Scientist: The target is a DUF2508 domain-containing protein from Bacillaceae.

Target sequence: MEGFPASVGLDDWTEQDKERLIREIEKAHREWLIAQEMLNQVDTPDLIDYSIYFFKAAEAKYIYLHKLGKAIGLKLSHPVQWEES

Starting minibinder: DDEDDEDDEDDEDYEEFLEEIARARVLEFKKQIKLIILTRPEKSGMSAEEVLRIAEILVGIIIGAYYRGGLSSEDAIEAMELLRERVEELLQ

A model of the two together, with the target as the first chain:
Amino acid sequence: MEGFPASVGLDDWTEQDKERLIREIEKAHREWLIAQEMLNQVDTPDLIDYSIYFFKAAEAKYIYLHKLGKAIGLKLSHPVQWEES
Amino acid sequence: DDEDDEDDEDDEDYEEFLEEIARARVLEFKKQIKLIILTRPEKSGMSAEEVLRIAEILVGIIIGAYYRGGLSSEDAIEAMELLRERVEELLQ
């Protein structure tokens, strides 16, 4: 059984803070998807190099924000699930 | 309407998140290979042992992404083909 014990810090976050974090997670996910598309499209060494750095930064931000949301107990929908619905 | 807290829904969400990350890392990996190929001087001192060691690591990453569902079989085959072609060039 996995799951966090009692949620640490939930009472420190206002509802507005939680909503803002959710939007930041969604924004980071979209930016990360854009970074992937840039990686797909670039073919020259300079552009590939830039795209790798941009992708790593976007991924680190998305991973961090996603983990933060889970740690404070947000109900995160599957960011990729809307393609099926 | 009841909130199920942490059972199957949380595990499924987190596994899909991990699969998404793994697929994106295979894409990044393919681009790093391409960058190495494009920026290396022609056969500039990498030994056959070094080439094969790097190739083994790359194969493991591709296969891992495929087994986690983050890479389609078509993408995995393409990545392996690109890797094979580059290894043959470096070993000549």

All structures and binding outcomes here are computed predictions, not measurements.

What happens when the binder takes the change Ala24Glu?

Colleague: It is predicted to diminish binding sharply. Ala24, on the binder's first helix, nestles against the target's Trp32, Gln36 and Phe55. With glutamate, no reliable complex emerges, probably because a longer, charged side chain fits poorly in that snug, largely aromatic spot. The starting design remains the running best.

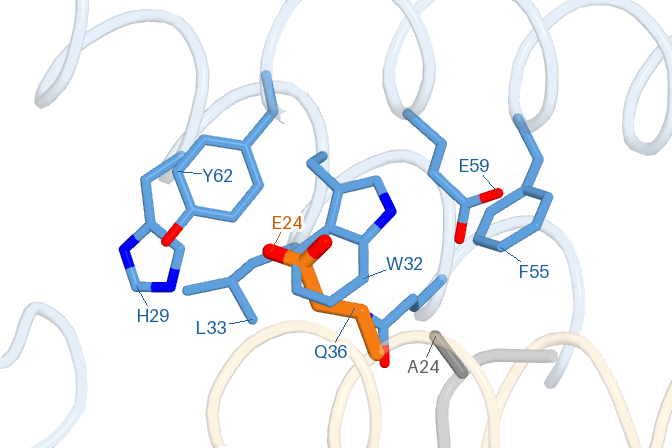
Ala24Glu is overlaid on the earlier pose near target Trp32, Gln36 and Phe55, with the old side chain gray, the new one orange and target residues blue. These views use one predicted model apiece and draw its polar contacts as dashes; only those that persist from model to model count as bonds in the text.

Scientist: How does Asp13Glu fare?

Colleague: It ranks higher. Asp13, early in the first helix, only grazes the target's Leu76 and His78. Glutamate rests against both, hydrogen-bonds to target His66 and forms a salt bridge with target Lys70, although binder Arg25 stops leaning on target Glu59. The charge is unchanged, so the extra methylene presumably supplies useful reach. Glu13 is carried forward in the new running best.

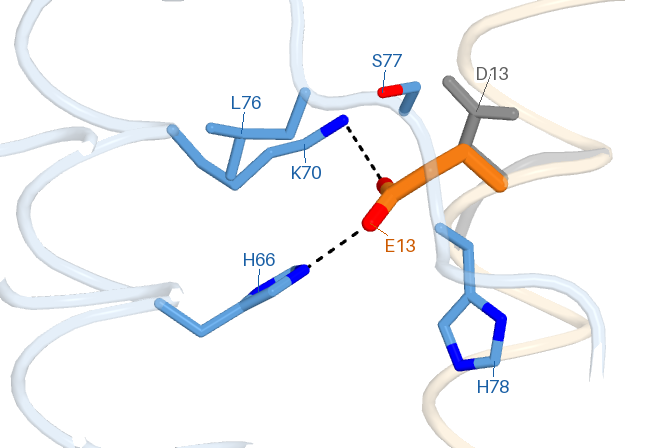
Asp13Glu is shown with target His66, Lys70, Leu76 and His78.

Scientist: What about Tyr14Leu + Gln32Thr + Leu38Tyr?

Colleague: The calculation strongly disfavors that candidate, so it is set aside. In the running best, binder Tyr14 and Gln32 brush the target's His66 and Ile52, respectively, while binder Leu38 lies against target Pro45. The variant has no dependable placement. Threonine may weaken the helix, or tyrosine may crowd Pro45, but the effects cannot be separated.

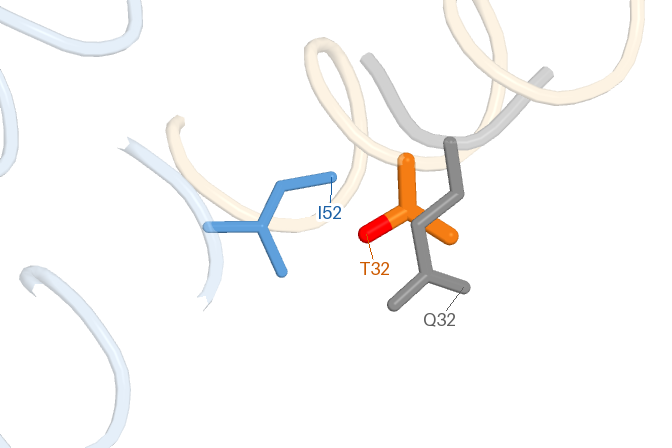
Gln32Thr is superimposed on the earlier pose beside target Ile52.

Scientist: And Tyr67Lys?

Colleague: Predicted binding is about the same, and the running best stands. Position 67 is on the binder's second helix, where neither side chain keeps any lasting contact with the target. That may be why trading a ring for a positive charge matters so little.

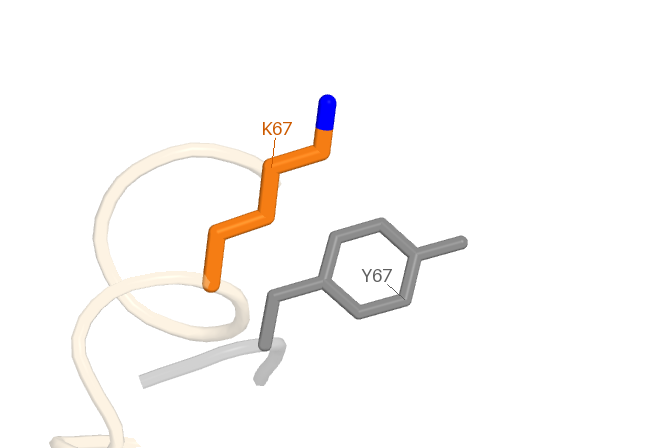
Tyr67Lys is shown with the old binder overlaid on the new pose and no target residue close enough to draw.

Scientist: What does Leu27Met do?

Colleague: It ranks level with the running best and is not kept. Binder Leu27 touches the target's Gln36 and Asn40, and flexible methionine also reaches target Leu39. Elsewhere, binder Arg25 and Glu28 gain packing against target Glu59 and Leu39, respectively. Those added contacts bring no evident advantage.

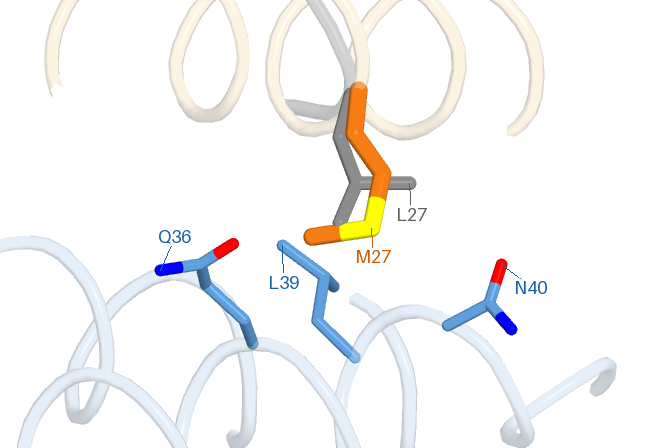
Leu27Met appears alongside target Gln36, Leu39 and Asn40.

Scientist: How about Leu35Arg?

Colleague: Expected affinity hardly moves, so leucine stays. Binder Leu35, toward the end of the first helix, meets the target's Pro45 and Asp49. Arginine lies against Pro45 and neighboring Ile48 and makes a salt bridge to Asp49. Its hydrocarbon stem plausibly stands in for leucine, while the charge pair may only repay the cost of shedding water.

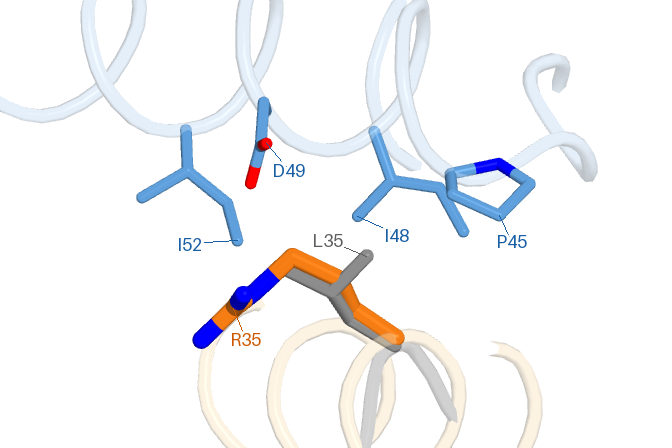
Leu35Arg is drawn with target Pro45, Ile48, Asp49 and Ile52.

Scientist: What comes of Glu6Gln?

Colleague: The calculation has no real preference, and the running best is unchanged. Glu6, in a loop near the binder's amino terminus, skims target Lys75, while glutamine skims target Gly73. Such a glancing encounter seems to make little use of the negative charge.

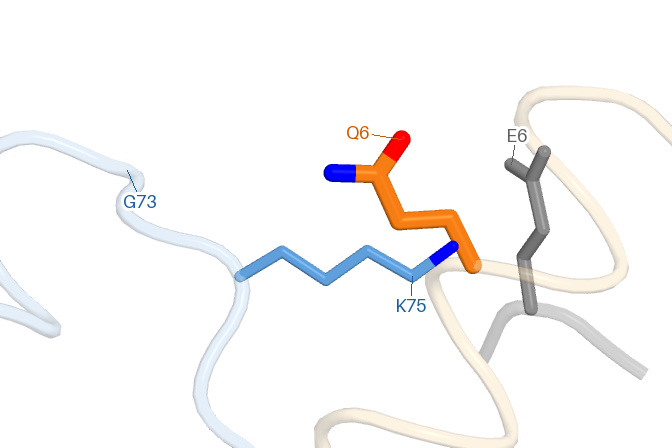
Glu6Gln is shown near target Gly73 and Lys75.

Scientist: Where does Ala24Pro + Lys31Tyr + Leu38Asp land?

Colleague: It ranks far lower and is dropped. In the running best, Lys31 hydrogen-bonds to the backbone of target Leu39 and Val42, Ala24 faces target Trp32 and Phe55, and Leu38 covers target Pro45. The new contacts cannot be predicted with confidence. Proline in mid-helix is a natural suspect, since it lacks the backbone hydrogen a helix needs, but aspartate also puts a charge where nonpolar packing was.

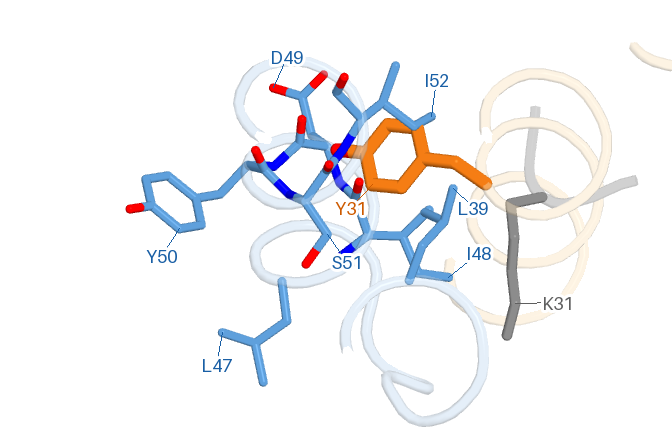
Lys31Tyr is overlaid on the earlier pose near target Leu39, Ile48, Asp49 and Ile52.

Scientist: What is the result for Leu35Ile?

Colleague: That change is expected to reduce affinity, so Leu35 remains. Isoleucine keeps the contact with target Asp49 and picks up target Ile48, but loses Pro45. It has the same atoms as leucine, yet branches closer to the backbone, which may hold it away from the target's proline and suit the helix less well.

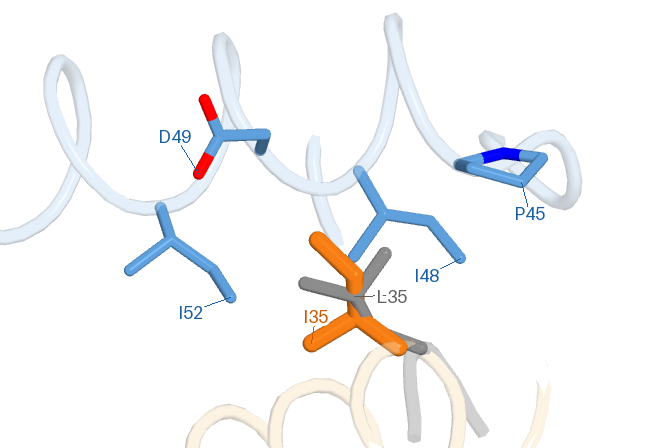
Leu35Ile appears with target Pro45, Ile48, Asp49 and Ile52.

Scientist: And Leu38Val?

Colleague: It is disfavored by the calculation and left behind. Both side chains touch target Pro45 from the far end of the binder's first helix, so the contacts alone don't explain the result. Valine is shorter and a poorer helix former, and either property could contribute.

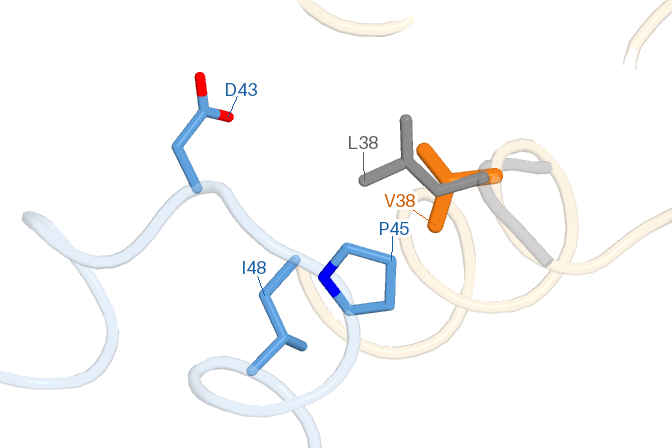
Leu38Val is drawn beside target Asp43, Pro45 and Ile48.

Scientist: How does Leu35Phe compare?

Colleague: It ranks about even, leaving the running best in place. Phenylalanine retains the target's Pro45 and Asp49 and adds Ile48. Leucine, arginine and phenylalanine all reach Pro45 and fare alike, whereas isoleucine misses it. That suggests reach and shape matter more than chemical class at binder position 35.

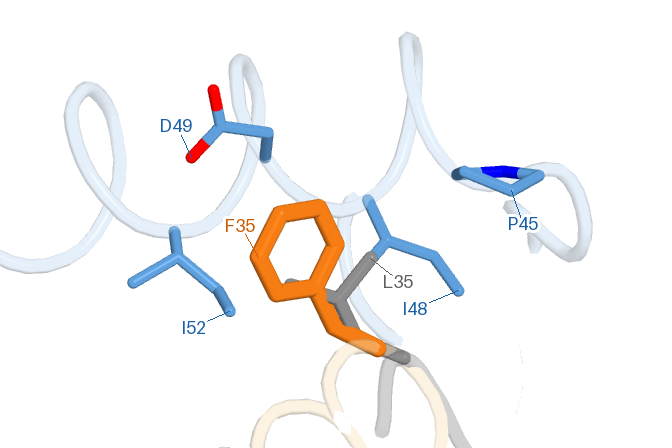
Leu35Phe is shown among target Pro45, Ile48, Asp49 and Ile52.

Scientist: What happens with Ala24Trp + Lys31Val + Leu35Phe?

Colleague: The combination is expected to reduce affinity greatly and is discarded. It yields no trustworthy bound arrangement. Phe35 is tolerated alone, which points toward the other changes. Tryptophan probably overfills the space that binder Ala24 occupies by target Trp32, Gln36 and Phe55, and valine cannot reproduce lysine's hydrogen bonds to the target backbone. Neither change is tested by itself.

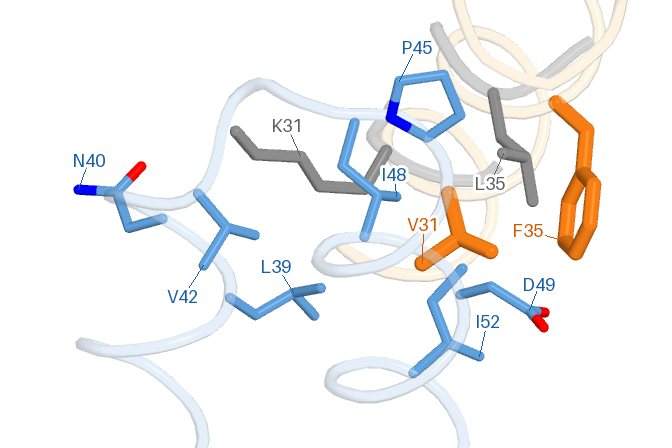
Lys31Val + Leu35Phe is superimposed on the earlier pose near target Leu39, Asn40, Pro45 and Ile48.

Scientist: And Ile21Ala + Glu28Gly + Lys31Ile?

Colleague: This candidate ranks far below the running best, which stands. Binder Ile21 normally sits among the target's Trp32, Glu59, Tyr62 and Ile63, while binder Glu28 lies along target Phe55 and pairs with Lys56. No convincing complex is found after the changes. Alanine and glycine would remove packing surface, glycine would loosen the helix, and isoleucine would forfeit Lys31's hydrogen bonds, so several causes are possible.

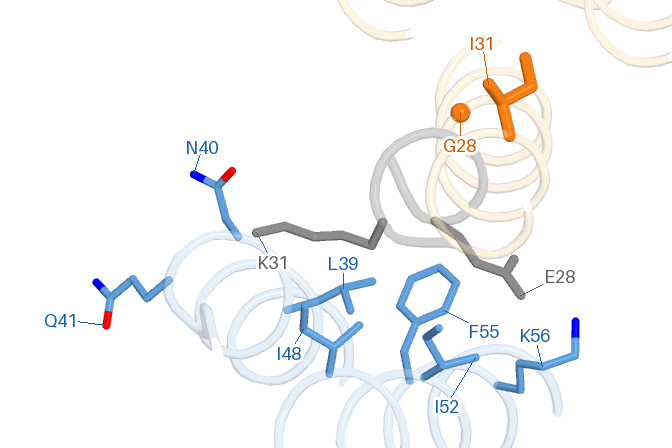
Glu28Gly + Lys31Ile is overlaid on the earlier pose near target Leu39, Ile52, Phe55 and Lys56.

Scientist: What about Glu13Asp + Glu28Leu + Pro41Ala?

Colleague: Together they leave predicted binding roughly unchanged, and none is kept. Asp13 touches target Ser77 but gives up glutamate's links to His66 and Lys70. Binder Asp10 also loses its salt bridge to that lysine, and binder Thr39 leaves target Pro45. Meanwhile, Leu28 trades the bridge to target Lys56 for nonpolar contact with Leu39 and Ile52, keeping Phe55, and binder Tyr14 and Arg25 settle against target Lys70 and Glu59. Position 41, in a binder loop, makes no steady contact either way. Since aspartate alone ranks below glutamate at 13, something may be compensating, possibly the hydrophobic residue at 28.

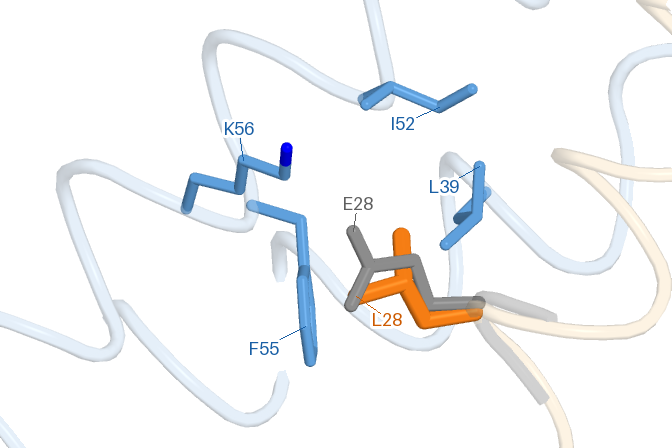
Glu28Leu appears with target Leu39, Ile52, Phe55 and Lys56.

Scientist: What does Lys31Tyr do on its own?

Colleague: It is neither favored nor disfavored, so the running best holds. Tyrosine gives up lysine's hydrogen bonds to the backbone of target Leu39 and Val42, but bonds to target Asn40 and rests against Leu39 and Ile52. Binder Ile21 also loses contact with target Trp32, Glu59 and Tyr62. The lysine thus looks replaceable, and tyrosine alone does not account for the steep fall with Ala24Pro + Lys31Tyr + Leu38Asp.

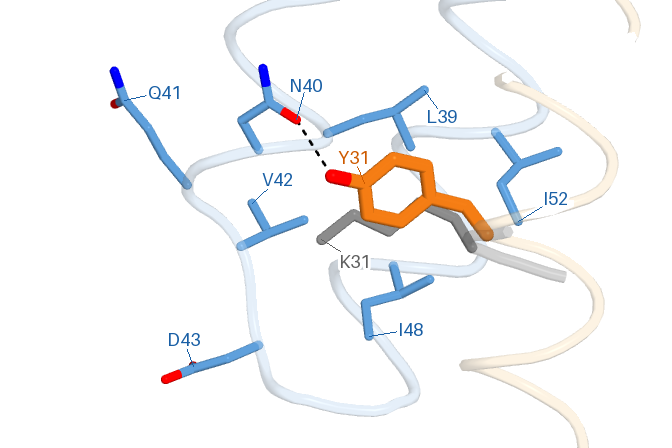
Lys31Tyr is drawn with target Leu39, Asn40, Val42 and Ile52.

Scientist: How does Glu28Met + Lys31Ala + Glu42Pro fare?

Colleague: It is predicted to boost binding greatly and becomes the running best. Met28 loses the salt bridge to target Lys56 but still lies along that residue and Phe55, and now reaches target Ile52. Ala31 also meets Ile52, in place of lysine's backbone hydrogen bonds. Binder Arg25 regains its packing against target Glu59, while binder Leu27 leaves target Gln36 and Asn40. Position 42 has no stable target contact before or after, though proline might stiffen its loop. A reasonable inference is that the patch around Ile52 prefers nonpolar partners, but no single change can take the credit.

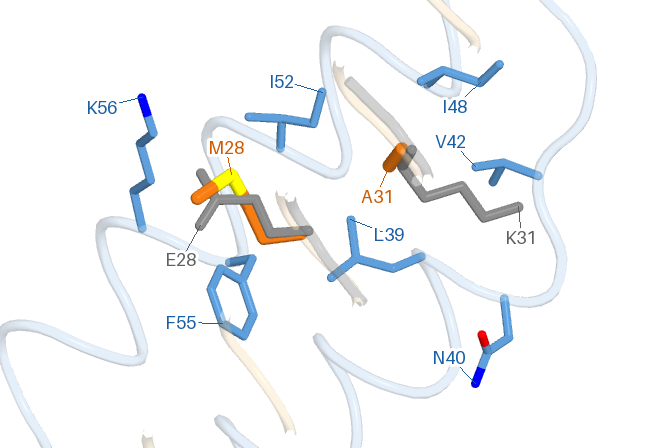
Glu28Met + Lys31Ala is shown with target Leu39, Ile52, Phe55 and Lys56.

Scientist: And Tyr14Ile + Ile21Arg + Ala31Val?

Colleague: The calculation heavily disfavors it, and the running best is retained. Beforehand, binder Tyr14 just grazes target His66, Ile21 fits among target Trp32, Glu59, Tyr62 and Ile63, and Ala31 touches target Ile52. The variant cannot be placed reliably. Arginine would bring a long, charged side chain into a mostly hydrophobic site, which may be costly even with Glu59 nearby, though the two new branched residues could contribute too.

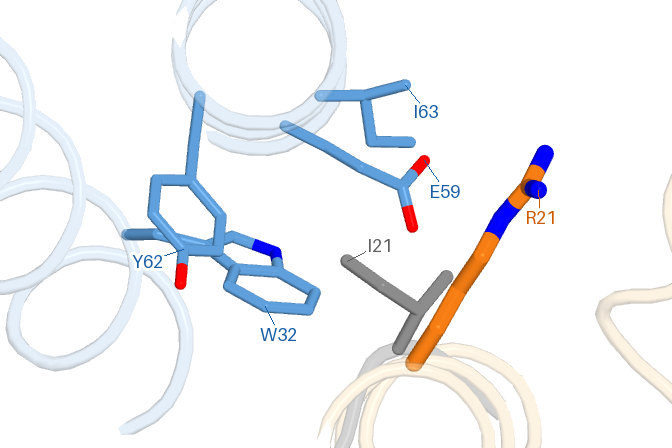
Ile21Arg is superimposed on the earlier pose among target Trp32, Glu59, Tyr62 and Ile63.

Scientist: Which design is best overall?

Colleague: The one carrying Asp13Glu + Glu28Met + Lys31Ala + Glu42Pro. It ranks far higher than the start, and its interface is predicted with confidence.

Final sequence: DDEDDEDDEDDEEYEEFLEEIARARVLMFKAQIKLIILTRPPKSGMSAEEVLRIAEILVGIIIGAYYRGGLSSEDAIEAMELLRERVEELLQ

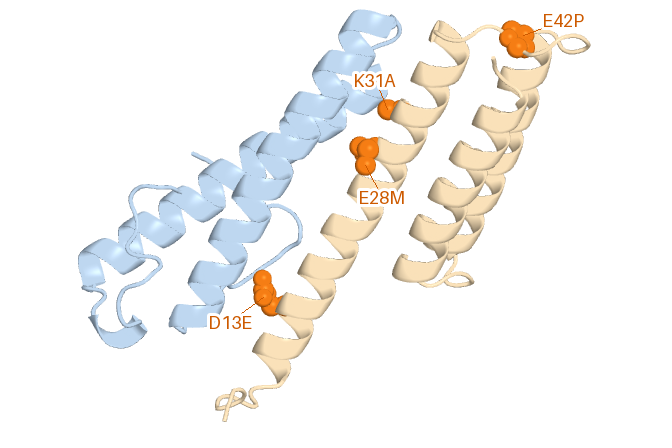
The whole final complex is shown with the target pale blue, the binder pale orange and the side chains that differ from the start as orange spheres.

Scientist: So what does this target want from a binder?

Colleague: The predictions favor a long helix with a mostly nonpolar face and an acidic beginning. There, binder Asp10 and Glu13 pair with target Lys70, and glutamate is preferred to aspartate at 13. In the middle, binder Phe17 and Ile21 supply hydrophobic bulk against target Tyr62 and Ile63, while small Ala24 fits beside target Trp32 and Phe55. Polar links flank them, from binder Glu20 to target His29 and His78, and from binder Arg25 to target Glu59.

Farther along, the favored design puts Met28 and Ala31 against target Ile52, a gain seen only together with Pro42 in the binder's loop. Binder position 35 accepts leucine, phenylalanine or arginine, all of which reach target Pro45. Leucine is preferred to valine at 38, although it is not among the final design's main contacts.

The predictions argue against glutamate at 24, isoleucine at 35 and valine at 38. More tentatively, because the evidence comes from combined changes, they discourage proline or tryptophan at 24, alanine or arginine at 21, and glycine at 28. An extra contact or salt bridge does not by itself mean higher predicted affinity.